Scientist: The surface this nanobody covers is mostly helical, with nonpolar side chains lying among polar and charged ones. It belongs to a DUF732 domain-containing protein from Williamsia herbipolensis.

The target, possibly a single domain of that protein, is: MTGVAAALVVSVAACGSTAAPSATGSSSSSVSPPSSASRTPSPAEQSAAAELEKAIGATRDQAFLGILQISSLQYGDLKFADDATLVATAQKTCTDLASGAPRQSVVTEVAQNYGGDTRRADFFVTQATSTFCP

The starting binder is: QVQLQESGGGLVQPGGSLRLSCTASESTSSIFLMGWYRQISGKERELVARILSNGDFTDYSDSVKGRFTITRDNTKNTVYLQMNSLKRGDTAVYYCNAYRIKDDIVQEIWGQGTQVTVSS

Predicted starting complex, target first:
């Protein structure tokens, strides 16, 4: 009597129920492309796309400033001062590197503009280098 | 004289996948933007996808969002376009494009194009 009751569990094991959900909860299939569902870009994305269009038609300084603006979506505010100061800082970054200053010391100096945040400073130095260093 | 070399085009059935590659002939340090445009026969060249070289910002046309993915490998001076769930309307010549800063100006650079044909 009791042992036969254990056989009823059989139907539960059957199948259907667990097979589907555990069809290998292996699913990275839960991963969706983040942009797949949205047909309307967010205001921030629209603004970044507009800045990018401006940068590709711009002078060196304006392209640099536009890239800082766009990248602020990822890094937080990268424009720590007015445009003239940002460009001057980037040019000084390049001059310091060309004079043999270690890159890490240049990043640490720039980080002072970001309250010590070396991640934003590292991005700034990388972009300044690619834009203003010969 | 930066040159862009595309590869990976070809013939594929609807629903299929292709991966395009574009390699710059020299260091991408001065390149700030790379991407893909396409020209469907009888139409003007249109943006497909683009990516900042030094950041993670990407920009896709609405017609390819969710199906195409652009990535980059700066150590190889290369960007990739993974094209999934291809449709007959994706048939076009795909051009790699880059923007770099040289001599205080932004310079636009184009590849030669690679044909993608989606046909059953």
């Amino acid at each position: 009597m009791t042992g036969v009751a254990a056989a009823l569990v059989v139907s539960v094991a059957a199948c259907g129920s667990t097979a589907a959900p555990s069809a290998t909860g292996s699913s990275s299939s839960s991963v969706s492309p983040p942009s797949s569902a949205s047909r309307t870009p967010s205001p921030a994305e629209q603004s970044a796309a507009a800045e990018l269009e401006k940068a590709i038609g711009a002078t060196r300084d304006q392209a640099f400033l536009g890239i800082l603006q766009i990248s602020s979506l990822q890094y937080g505010d990268l424009k720590f001062a007015d445009d003239a100061t940002l460009v001057a800082t980037a040019q000084k970054t390049c001059t310091d590197l060309a004079s043999g200053a270690p890159r890490q010391s240049v990043v640490t100096e720039v980080a002072q503009n970001y309250g010590g945040d070396t991640r934003r400073a590292d991005f700034f130095v990388t972009q300044a280098t690619s834009t203003f260093c010969p | 004289q930066v040159q862009l070399q595309e590869s990976g085009g070809g013939l594929v059935q609807p629903g299929g996948s292709l991966r395009l590659s574009c390699t710059a002939s020299e260091s991408t340090s001065s390149i700030f933007l790379m991407g893909w445009y396409r020209q469907i026969s009888g139409k003007e060249r249109e943006l497909v996808a683009r990516i900042l070289s030094n950041g993670d910002f990407t920009d896709y046309s609405d017609s390819v969002k969710g199906r195409f993915t652009i990535t980059r490998d700066n150590t190889k001076n290369t960007v990739y376009l993974q094209m999934n769930s291809l449709k007959r309307g994706d048939t076009a010549v795909y051009y790699c494009n880059a923007y770099r800063i040289k001599d205080d100006i932004v310079q636009e650079i184009w590849g030669q194009g690679t044909q993608v044909t989606v046909s059953s």

Colleague: Numbering runs sequentially along each chain, with no antibody scheme. Binder CDR2 lies across target A48, L52, I70, L73 and Q74, CDR3 meets I56, R60 and T131, and CDR1 reaches L52, I56 and I67. Every structure and binding effect here comes from computation, not measurement. Each candidate is compared with the parent sequence, the best design up to that point.

Scientist: Is I101T deleterious to binding of the target?

Colleague: Yes, it is predicted to be deleterious. Binder I101, in CDR3, rests against target R60 and T131, and with threonine the complex cannot be modelled reliably. A smaller, more polar side chain probably covers that patch less well. I101 stays.

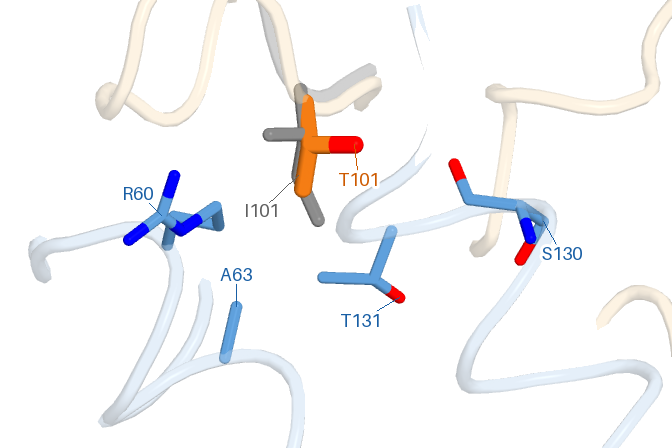
I101T near target R60, A63, S130 and T131, with the old side chain gray, the new one orange and target residues blue. Throughout, dashed lines are the polar contacts of just the one model drawn; a bond that most other predictions lack is treated as absent in the text.

Scientist: Should G55S, in CDR2, be avoided?

Colleague: No, it greatly boosts predicted binding. The glycine only brushes target Q74 and F123, whereas serine donates or accepts a hydrogen bond with target S71, and the binder shifts position. A small hydroxyl seems to supply a polar anchor without crowding. G55S joins the parent sequence.

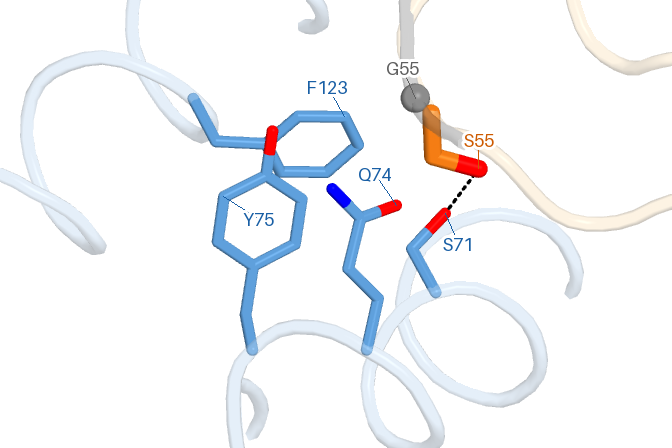
G55S with target S71, Q74, Y75 and F123.

Scientist: If R50K were made, would you call the result a stronger or weaker binder?

Colleague: Much weaker, by prediction. Binder R50, in CDR2, leans on target L52 and forms a salt bridge with target E53. Lysine keeps the charge, yet gives no trustworthy placement, which suggests that arginine's reach and broad guanidinium group matter too. R50 stays.

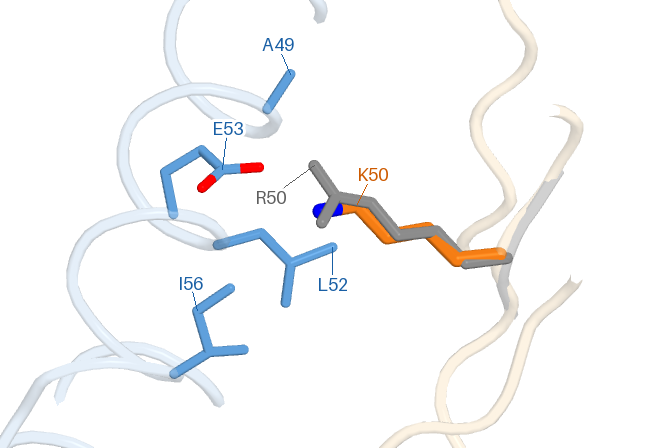
R50K laid onto the earlier design's pose, beside target L52 and E53.

Scientist: Could D56Y cost the binder some of its grip on the target?

Colleague: Yes, the modelled grip loosens. Binder D56, in CDR2, lies against target Q74 and hydrogen-bonds to it through both backbone and side chain. Tyrosine keeps the backbone bond and the packing, but loses the side-chain bond as the binder shifts. The ring may be an awkward fit at this polar spot, and the mutation is dropped.

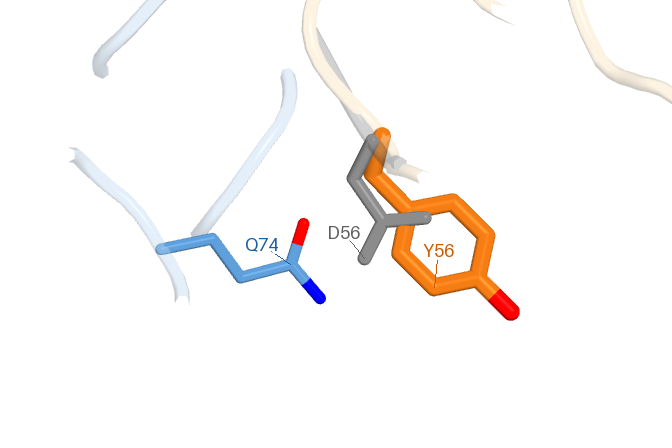
D56Y beside target Q74, with the old binder laid onto the new pose.

Scientist: D104W: keep or toss, binding-wise?

Colleague: Toss; predicted binding worsens sharply. Binder D104, in CDR3, holds target R60 through a salt bridge and a hydrogen bond between their backbones. With tryptophan, no dependable complex emerges. It removes the charge, and its bulk may also disturb the loop that presents the backbone.

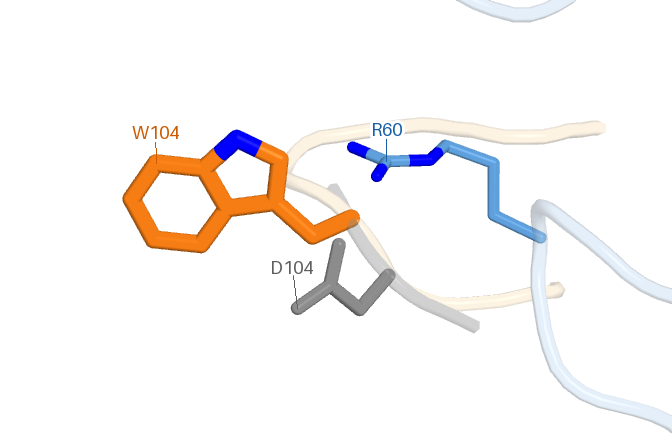
D104W laid onto the earlier design's pose, beside target R60.

Scientist: Is D56E deleterious?

Colleague: No, it is predicted to be neutral, so the parent sequence keeps D56. Like tyrosine, glutamate retains the backbone bond and packing with target Q74 while losing the side-chain bond. That bond alone is therefore unlikely to explain the tyrosine result. Keeping an acid may help, as may new contacts in the shifted pose, from binder S55 to target F123 and binder D104 to target R60.

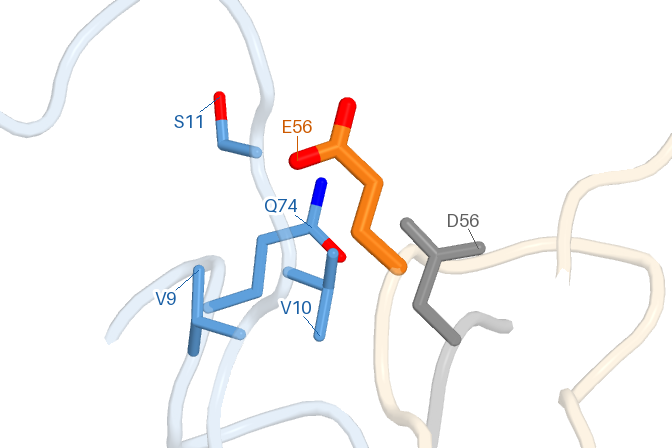
D56E with target Q74, V9, V10 and S11.

Scientist: Should R50N be avoided?

Colleague: Yes, expected binding drops steeply, and the binder's placement becomes uncertain. Asparagine is short and uncharged, so it cannot replace the salt bridge to target E53 and probably falls short of target L52. With lysine also faring badly, the position seems to need arginine itself, which stays.

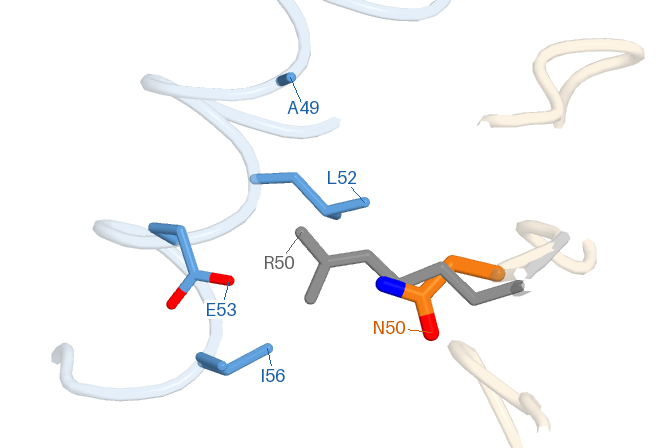
R50N laid onto the earlier design's pose, beside target L52 and E53.

Scientist: Would S29E make a stronger or weaker binder?

Colleague: Neither; the prediction is comparable to before. Binder S29, in CDR1, has a backbone hydrogen bond to target S130, which glutamate merely grazes. The pose shifts and binder D104 gains packing against target R60, so either the changes offset each other or the bond contributes little. The parent sequence is unchanged.

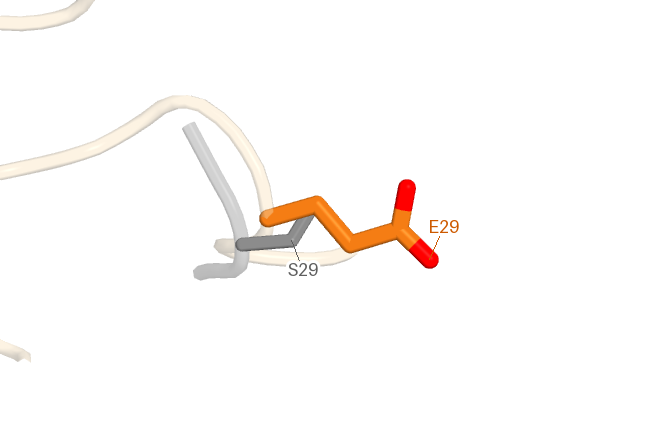
S29E, with no target residue close enough to be drawn.

Scientist: Could Y99F cost the binder some grip?

Colleague: No, the computed grip tightens. Both rings sit against target I56 from CDR3, and shedding the hydroxyl may suit that nonpolar neighbor. The binder also shifts, its S55 settling against target S71 while its N54 leaves target T126, so the contacts don't single out a cause. Y99F is carried forward.

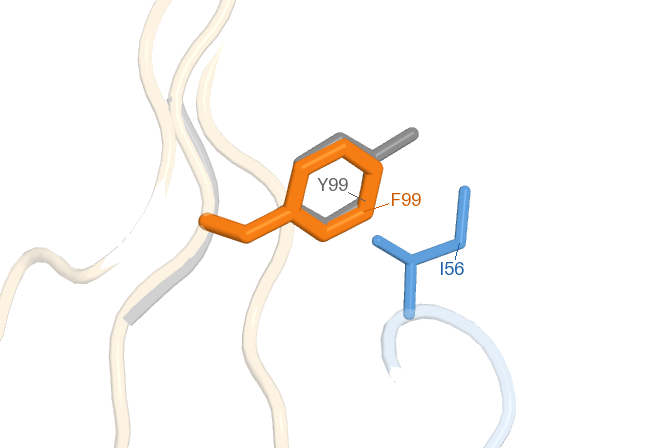
Y99F beside target I56, with the old binder laid onto the new pose.

Scientist: F57L: keep or toss?

Colleague: Toss; binding is predicted to be far worse. Binder F57, in CDR2, spans a hydrophobic patch made by target A48, L52, I70 and L73. The leucine version has no credible bound arrangement. Although also nonpolar, leucine probably lacks the breadth to bridge those residues.

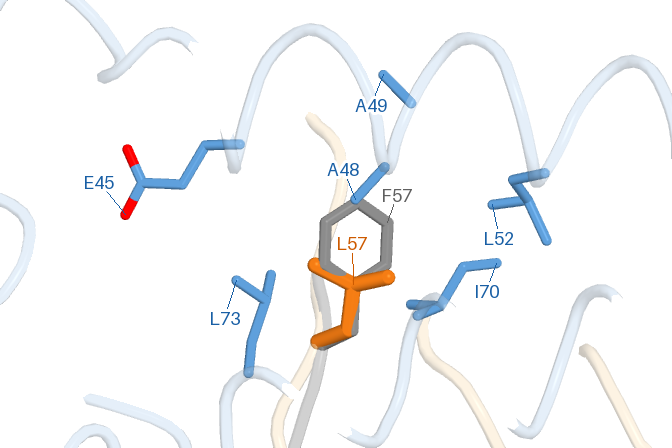
F57L laid onto the earlier design's pose, among target A48, L52, I70 and L73.

Scientist: Is I101F deleterious?

Colleague: No, it is predicted to be highly advantageous. Phenylalanine keeps isoleucine's contacts with target R60 and T131 and extends to target A63 and I67. Given the threonine result, this site appears to reward more nonpolar surface. The gain comes even though binder D104 loses its salt bridge to target R60. I101F joins G55S and Y99F in the parent sequence.

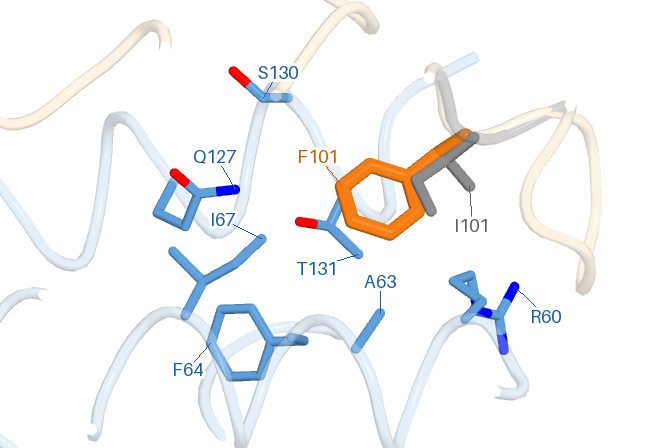
I101F with target R60, A63, I67 and T131.

Scientist: Should F99M be avoided?

Colleague: Yes, modelled binding falls a long way. Methionine touches target I56 just as phenylalanine does, so the contacts don't explain it. Tyrosine and phenylalanine share a rigid ring, which may brace the binder's CDR3 better than a flexible chain can. F99 stays.

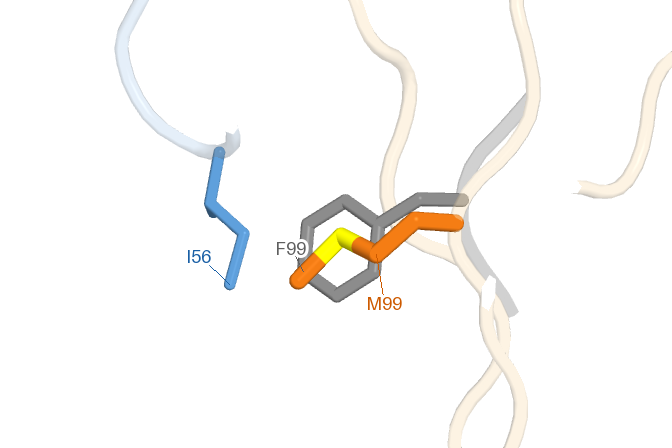
F99M beside target I56.

Scientist: With V106F, is the binder stronger or weaker?

Colleague: Much weaker, according to the prediction. Binder V106, in CDR3, also lies against target I56, and phenylalanine there leaves the binding mode unresolved. The space seems to fit a compact side chain and lack room for a ring, so valine remains.

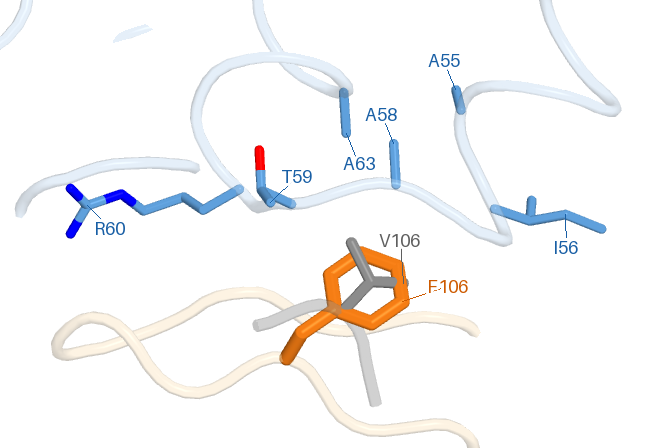
V106F laid onto the earlier design's pose, near target A55, I56 and R60.

Scientist: Could S55D loosen the grip?

Colleague: Yes, the predicted grip loosens greatly. Aspartate trades serine's hydrogen bond to target S71 for one to target Y75, and presses against Y75 and F123. As the pose shifts, binder L52 reaches target F123, and binder F57 reaches target S71 and Q74. However, binder R50 loses both target L52 and E53, and binder S29 loses its bond to target S130. The new contacts apparently cannot repay those losses, so S55 stays.

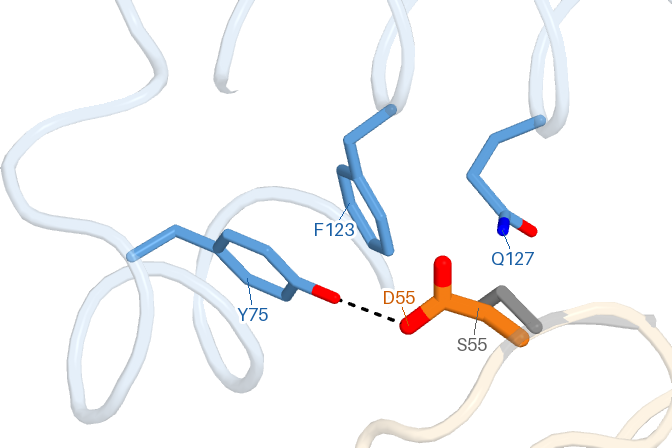
S55D near target Y75, F123 and Q127, with the old binder laid onto the new pose.

Scientist: N54S: keep or toss?

Colleague: Toss; computed binding worsens. In the current parent sequence, N54 of CDR2 rests on target T126 and hydrogen-bonds to target Q127 and S130. Serine keeps the Q127 bond and touches target F123, but gives up T126 and S130. Asparagine's longer amide probably spans this polar stretch better.

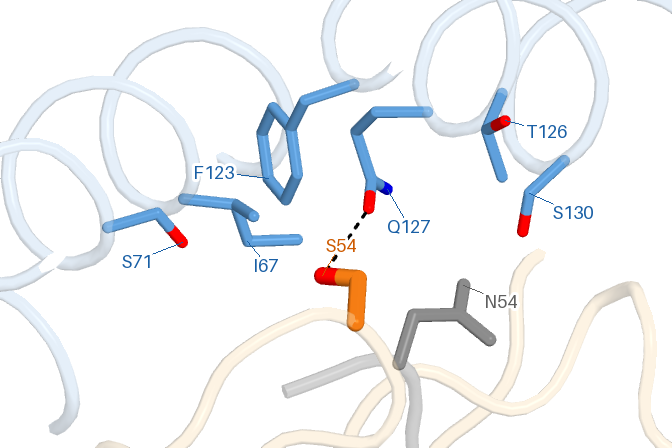
N54S with target F123, T126, Q127 and S130.

Scientist: Is D59R deleterious?

Colleague: Yes, severely so in the prediction. Binder D59, in CDR2, only skims target A49 and L52, while arginine forms a salt bridge with target E53 and the binder shifts. That looks attractive, and the contacts don't account for the drop. A second arginine might compete with binder R50 for the same glutamate. D59 stays.

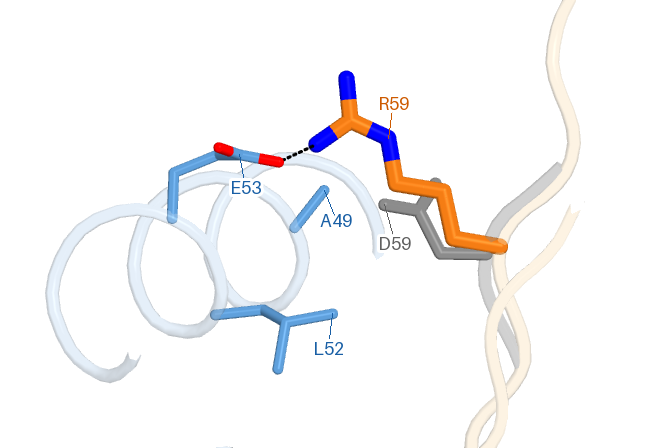
D59R with target A49, L52 and E53.

Scientist: Which design comes out best overall?

Colleague: G55S+Y99F+I101F. It is predicted to bind far better than the starting nanobody, with a confidently modelled interface.

Its sequence is: QVQLQESGGGLVQPGGSLRLSCTASESTSSIFLMGWYRQISGKERELVARILSNSDFTDYSDSVKGRFTITRDNTKNTVYLQMNSLKRGDTAVYYCNAFRFKDDIVQEIWGQGTQVTVSS

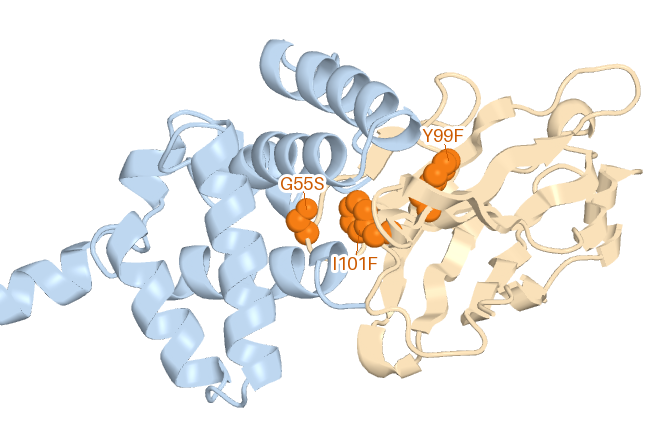
The whole final complex, with the target pale blue, the binder pale orange and the side chains that differ from the start as orange spheres.

Scientist: So what does this target want from a binder?

Colleague: The predictions favor nonpolar side chains sized to each patch. That means aromatic rings at binder 57, over target A48, L52, I70 and L73, and at binder 101, over target R60, A63, I67 and T131. Against target I56, they favor phenylalanine at binder 99 and compact valine at 106.

Around those, they favor specific polar partners: binder R50 for target E53, binder N54 for target Q127 and S130, and a small, neutral serine at binder 55 for target S71. Binder D104 is best left with its backbone against target R60. Either acid serves at binder 56 beside target Q74, and binder 29 tolerates glutamate.

They disfavor replacing the binder's R50, shortening N54, putting a smaller or more flexible side chain at 57, 99 or 101, and adding bulky rings at 56, 104 or 106. Aspartate at 55 and arginine at 59 are also best avoided, since each makes an appealing new bond yet shifts the binder and lowers its predicted affinity.